Engineer: The target is the nitrogen regulatory protein P-II from Thermanaerothrix: MYLVLMVVDDERFVDPLLTRWEQAGVSGVTIVESTGWARRSRKRPLALRYLYGQSGGREVLGNYTLLAIVPDEVMARRCLEEAEALIGDLDQPDTGVFAAWPLALAKGVPLRLADEG

The starting design is a 94-residue minibinder: SPKQDKKIRKLIRVFRNMAENLQEILEELREDEESTEEKIKVIKAKIEYSEIMMAVIATLLPYIKNPELREELKKVKKEFKELKDAFKELLKQQ

Co-folded model of the target and the binder:
């Protein structure tokens, strides 16, 4: 089994990537994101944070990290191929980060083998 | 390998940014004196977020050959543990 981690810099790719992974037989994807509480509760001026975010060069303020456990390296490579087909060469700046590594044990993680398996 | 170390450094930087964002959220939640159902839900989600990231980092550590990068990654894992404990303490105060 492999842990797959994909960091998406442009949030517009999150839903399309999830769709591609689902169609490839990857399910049970966990999304980890951090939206600021002040923005959520509207207790701080959004204009100041918005201005700093734009001037600071990062448009994606929330980090979207996709985590999945897949059965083998073939499926892990498929996840990378689908990500690059959608986003482009991930070695390019400001695209994202993909990593996968084998798991010695996997417990308490929703794991789905390929749809027929 | 130097190529793999570069990718690992980028990943460590991502994990640090995630921890820094959680720290900011923790501070914002501490400043908000209201105890709403939504606030409690967010605190619980960030406890789970911290636990997930600790687990992810733990599964990665055995594959990091460079000792400096392994120590950096251990420090980030500790940061997520400290965040988890802080969010749990905040939850108790609600």
């Amino acid at each position: 089994m492999y842990l797959v981690l994909m960091v998406v810099d442009d949030e517009r790719f999150v839903d399309p990537l999830l769709t591609r992974w689902e169609q490839a037989g990857v399910s049970g994807v966990t999304i980890v994101e951090s939206t600021g509480w002040a923005r959520r509760s509207r207790k701080r001026p959004l204009a100041l944070r918005y201005l700093y975010g734009q001037s600071g060069g990062r448009e994606v303020l929330g980090n979207y990290t996709l985590l999945a456990i897949v059965p083998d390296e073939v499926m892990a490579r498929r996840c990378l191929e689908e990500a690059e087909a959608l986003i482009g060469d991930l070695d390019q700046p400001d695209t994202g980060v993909f990593a996968a590594w084998p798991l010695a044990l996997a417990k308490g993680v929703p794991l789905r083998l390929a749809d027929e398996g | 390998s130097p190529k793999q170390d570069k990718k690992i450094r980028k990943l460590i930087r991502v994990f640090r940014n995630m921890a820094e964002n959680l720290q900011e959220i923790l501070e914002e939640l501490r400043e908000d004196e209201e105890s709403t159902e939504e606030k409690i839900k967010v605190i619980k989600a960030k406890i789970e977020y911290s636990e997930i990231m600790m687990a992810v980092i733990a599964t990665l550590l055995p594959y990091i050959k460079n000792p400096e990068l392994r120590e950096e990654l251990k420090k980030v894992k500790k940061e997520f543990k400290e965040l988890k404990d802080a969010f749990k303490e905040l939850l108790k105060q609600q």

How does it sit?

Analyst: Every structure and outcome here is computed, with no binding measurements behind it. Two binder helices lie across the target's strands. On the first, K10, L11, V14, F15 and M18 meet the target's V97, A99, L5 and T65. On the second, Y49 and I52 rest against the target's V32, while V56, T59, L60 and Y63 gather around its W101. Where the helices turn back on each other, they enclose the target's W37, with salt bridges nearby.

Engineer: What does T59I do?

Analyst: It is predicted to destabilize the complex severely. The binder's T59 hydrogen-bonds to the target's W101 and touches L103. Isoleucine is larger and lacks the hydroxyl, and either difference could matter, but no reliable binding geometry emerges to show which.

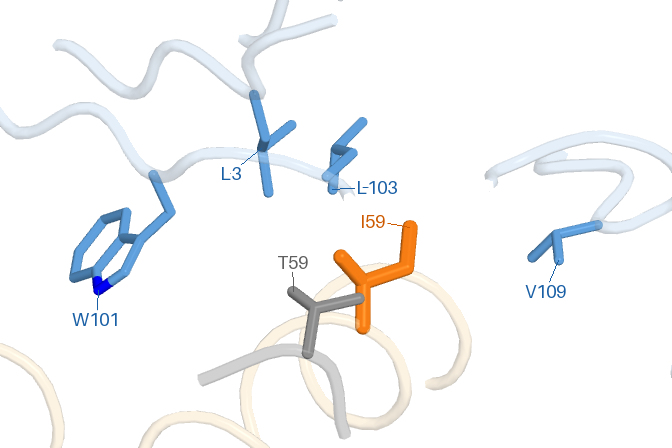
T59I beside the target's W101 and L103, with the old side chain gray, the new one orange and target residues blue. Each close-up shows one of several predicted models, with close polar atoms joined by dashes; the discussion ignores those that don't recur across predictions.

Engineer: And L11M+N17S+K39V+Y63M?

Analyst: Predicted affinity decreases sharply, and the binder has no convincing placement. Originally L11 meets the target's A99, K39 lies along W37, and Y63 contacts W101 and P102, hydrogen-bonding to the latter's backbone. N17 has no lasting partner. Losing the ring at 63 may hurt, but this variant cannot single out a cause.

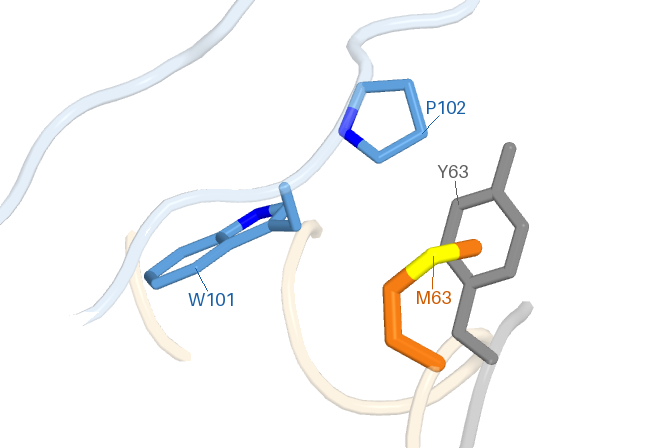
Y63M with the target's W101 and P102.

Engineer: What about I25V, in the first helix?

Analyst: Predicted affinity is essentially unchanged. I25 rests on the target's S34, T35 and G36, whereas the shorter valine only grazes S34 and W37. Close packing here seems to contribute little. The starting design stays.

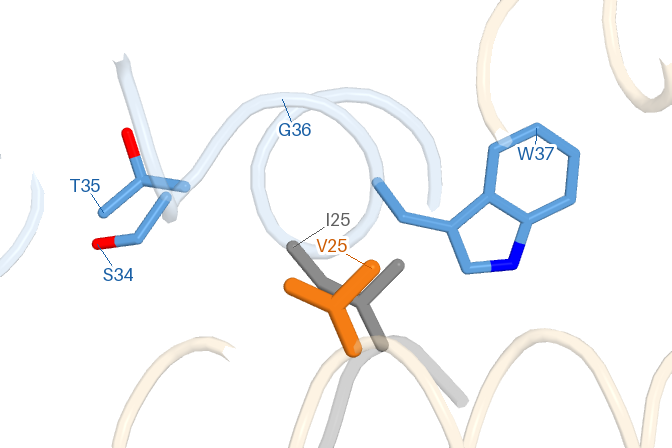
I25V near the target's S34, T35, G36 and W37.

Engineer: How does M18R fare?

Analyst: The complex is predicted to be far less stable. Methionine lies against the target's T65, but arginine contacts N63 and the binder shifts. Its I25 leaves S34, and its E28 and D32 lose their hydrogen bonds to W37. A long, charged side chain probably fits poorly against these strands.

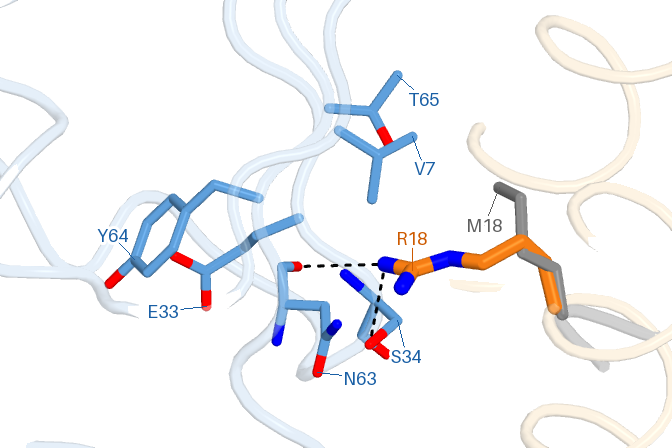
M18R near the target's V7, N63 and T65, with the old binder laid onto the new pose.

Engineer: What happens with L60T?

Analyst: There is a large decrease in predicted affinity. L60 covers part of the target's W101, and with threonine the binder's position becomes uncertain. A short, polar side chain likely cannot replace leucine's hydrophobic contact with the ring.

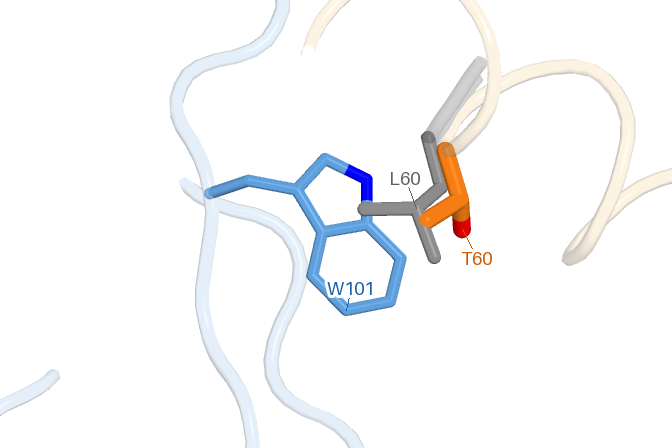
L60T beside the target's W101.

Engineer: And I52S?

Analyst: This mutation is predicted to destabilize the complex greatly. I52 sits on the target's V32, while serine meets L113 in a displaced pose. The binder's E28 and E38 lose interactions with W37, and its V42 leaves R40. The isoleucine's bulk may help keep the second helix in place.

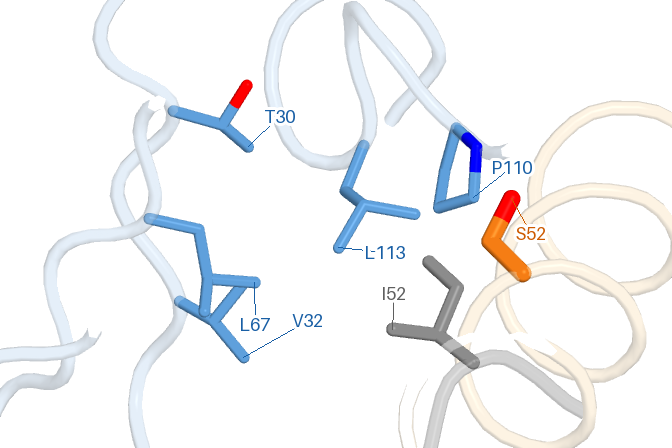
I52S with the target's V32, L67 and L113.

Engineer: What does V56M change?

Analyst: Predicted affinity decreases steeply, with no dependable pose. V56 nestles among the target's L3, L67 and W101. Methionine is hydrophobic too, so its extra length is the likely problem.

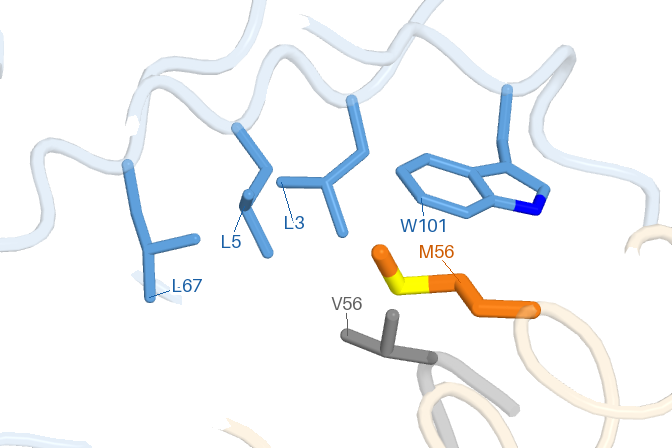
V56M among the target's L3, L5, L67 and W101.

Engineer: How about K10R+E24I+Y49W+T59L?

Analyst: Together they are predicted to destabilize the complex heavily, leaving its geometry unresolved. In the starting design, K10 touches the target's V97, Y49 lies on V32 and E33, and E24 has no consistent contact. Like T59I, T59L removes the hydroxyl that bonds to W101, which makes it a suspect, though the other mutations may contribute.

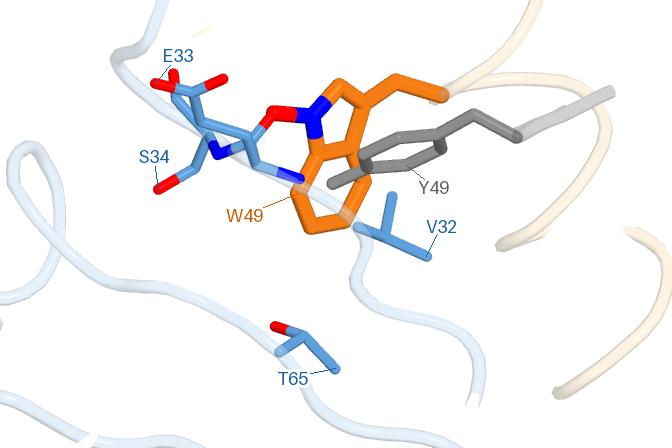
Y49W near the target's V32, E33 and S34.

Engineer: What comes of V42F, in the second helix?

Analyst: It is predicted to stabilize the complex. Valine and phenylalanine both contact the target's W37 and R40, but the ring plausibly covers more of those broad side chains. This variant becomes the best design so far.

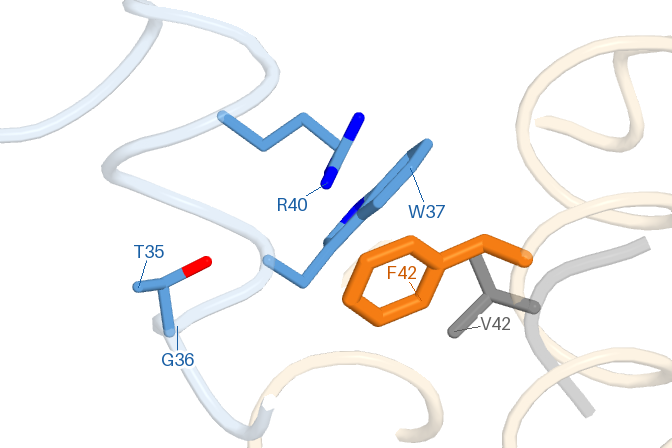
V42F beside the target's W37 and R40.

Engineer: And adding E20D+A45E+Y49D+Y63H to that?

Analyst: Predicted affinity increases again, so all four join F42 in the best design so far. Position 45, previously without a regular partner, now forms a salt bridge with the target's R40. D49 keeps the tyrosine's contact with V32 but gives up E33 and S34. H63 preserves the contacts with W101 and P102, including the backbone hydrogen bond, and position 20 still has no steady contact. Elsewhere, the binder's M18 gains V32 as I52 loses it, I25 meets G36, and E28 settles against W37. The salt bridge is an appealing explanation, but no mutation is isolated.

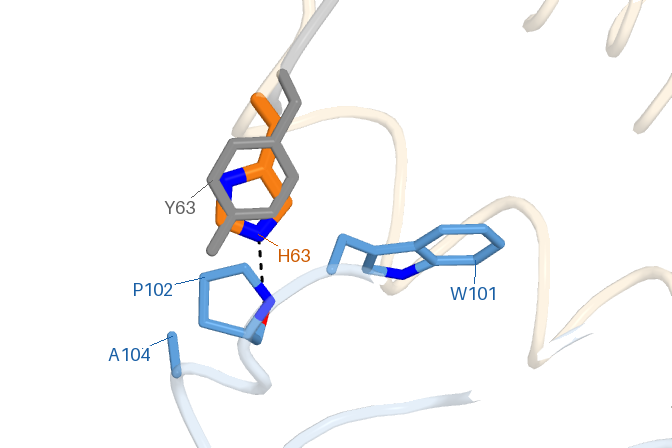
Y63H with the target's W101, P102 and A104.

Engineer: What does K46Y do on this background?

Analyst: Predicted affinity decreases, so the lysine stays. K46 hydrogen-bonds to the backbone of the target's E33. Tyrosine instead lies against W37 and bonds to its backbone, while the binder's E28 loses those same interactions and I25 moves from G36 to W37. The new contacts appear to displace more useful ones.

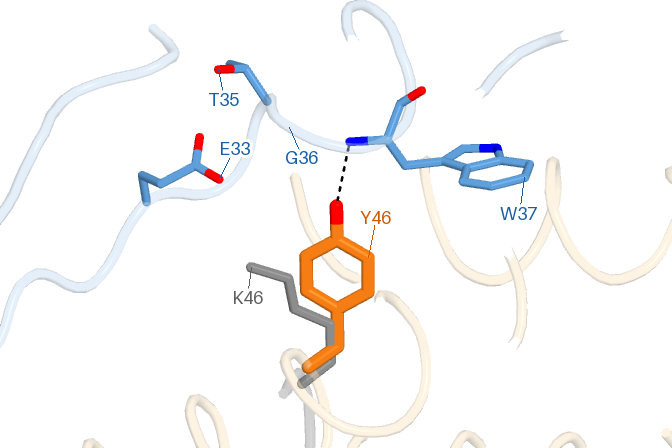
K46Y near the target's E33, G36 and W37.

Engineer: What about F42V+T59S+L60G+H63Y?

Analyst: The combination is predicted to destabilize the complex substantially. V42 and Y63 restore the starting residues and keep the same partners, though valine gives up the ring favored earlier. S59 still hydrogen-bonds to the target's W101 but loses L103, and G60 hardly reaches W101. Elsewhere, the binder's N21 loses a hydrogen bond to the S34 backbone, and its E48 loses a salt bridge to R112. Removing L60 may cost much, as L60T suggests, but the effects cannot be separated.

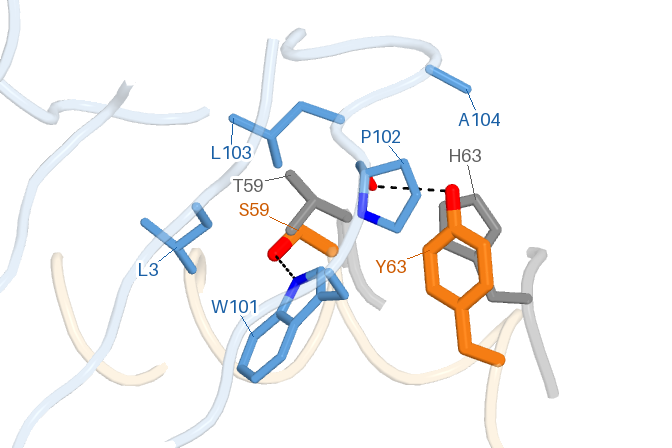
H63Y and T59S around the target's W101, P102 and L103.

Engineer: How does M53F compare with the best design so far?

Analyst: Predicted affinity holds about level, and the mutation is not kept. Methionine only brushes the target's L67, whereas phenylalanine lies against V32 and T65. However, the binder's M18 loses V32 and the bridge from E48 to R112 disappears, so gains and losses may cancel.

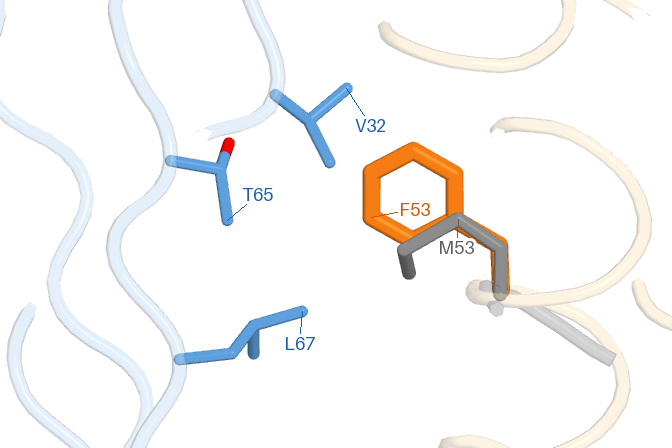
M53F with the target's V32, T65 and L67.

Engineer: And the charge reversal E38K?

Analyst: It is predicted to leave the complex about as stable as before, so E38 stays. Both side chains rest against the target's W37, suggesting that this contact depends more on the carbon chain than on the charge.

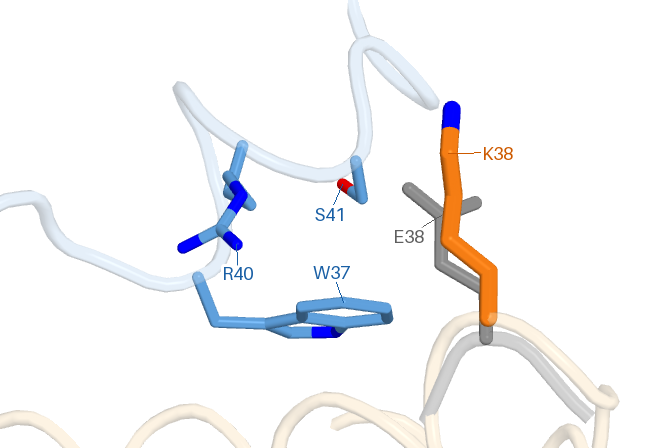
E38K near the target's W37, R40 and S41.

Engineer: What about E24R?

Analyst: Predicted affinity shows no real change, and E24 is retained. Neither residue holds a contact with the target. The binder's N21 loses its packing against S34, and its E45 comes near the target's like-charged E33, at no evident cost.

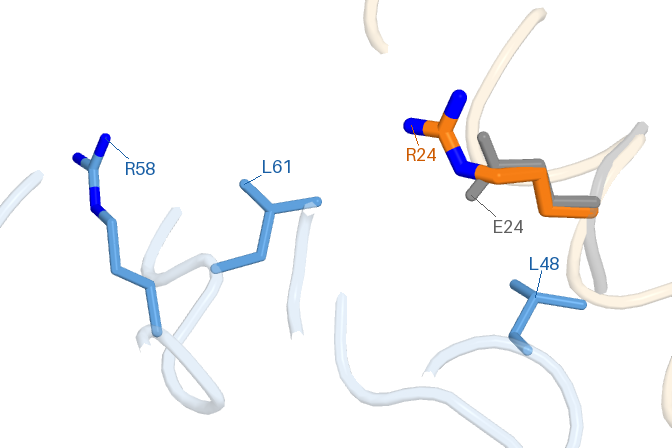
E24R with the target's L48, R58 and L61.

Engineer: And N21D?

Analyst: Predicted affinity stays much the same. Asparagine hydrogen-bonds to the backbone of the target's S34, and aspartate also bonds to and touches that serine, which may explain the tolerance. The binder's E45 again approaches E33. N21 is retained.

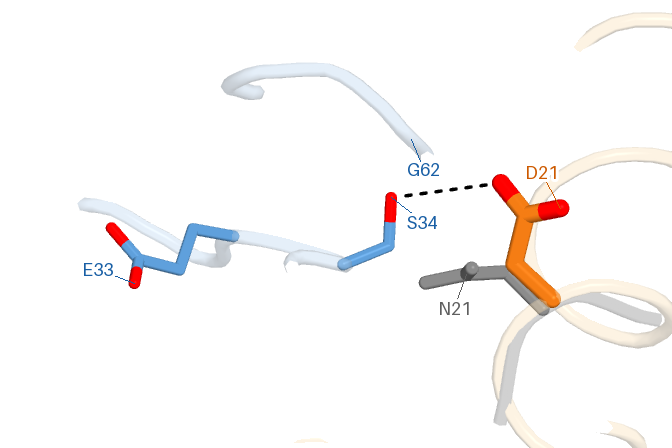
N21D near the target's E33, S34 and G62.

Engineer: Which design comes out best overall?

Analyst: The one carrying E20D+A45E+Y49D+Y63H+V42F. Its predicted affinity exceeds that of the start, and its interface is modelled with confidence: SPKQDKKIRKLIRVFRNMADNLQEILEELREDEESTEEKIKFIKEKIEDSEIMMAVIATLLPHIKNPELREELKKVKKEFKELKDAFKELLKQQ

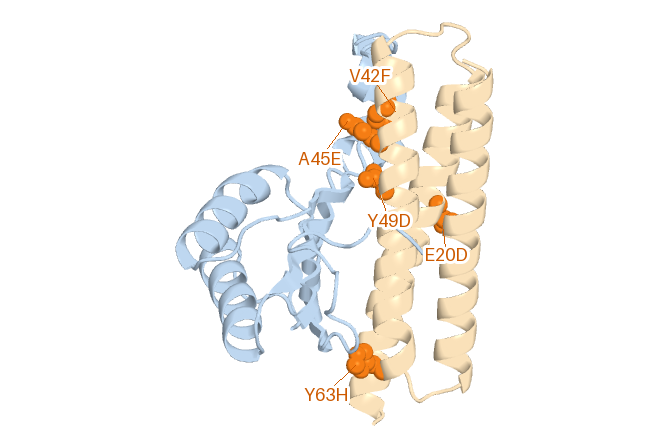
The whole final complex, with the target pale blue, the binder pale orange and the side chains that differ from the start as orange spheres.

Engineer: What does this target want from a binder?

Analyst: The predictions favor a close fit around two target tryptophans. At W101, that means a compact valine at binder position 56, threonine with its hydroxyl at 59 and leucine at 60, with histidine or tyrosine at 63 reaching P102. At W37, they favor phenylalanine at 42 and an intact hydrogen-bond network from E28 and D32, with K46 bonding to the nearby E33 backbone. A glutamate at 45 facing R40 may help, though it appears only alongside other mutations. Between these patches, M18 and I52 seem to keep the helices seated.

Positions 21, 24, 25, 38 and 53 tolerate the substitutions tried, without a predicted gain. The predictions argue against arginine at 18, small polar residues at 52 or 60, a longer chain at 56, a purely hydrophobic one at 59, and new contacts that displace the existing ones around W37.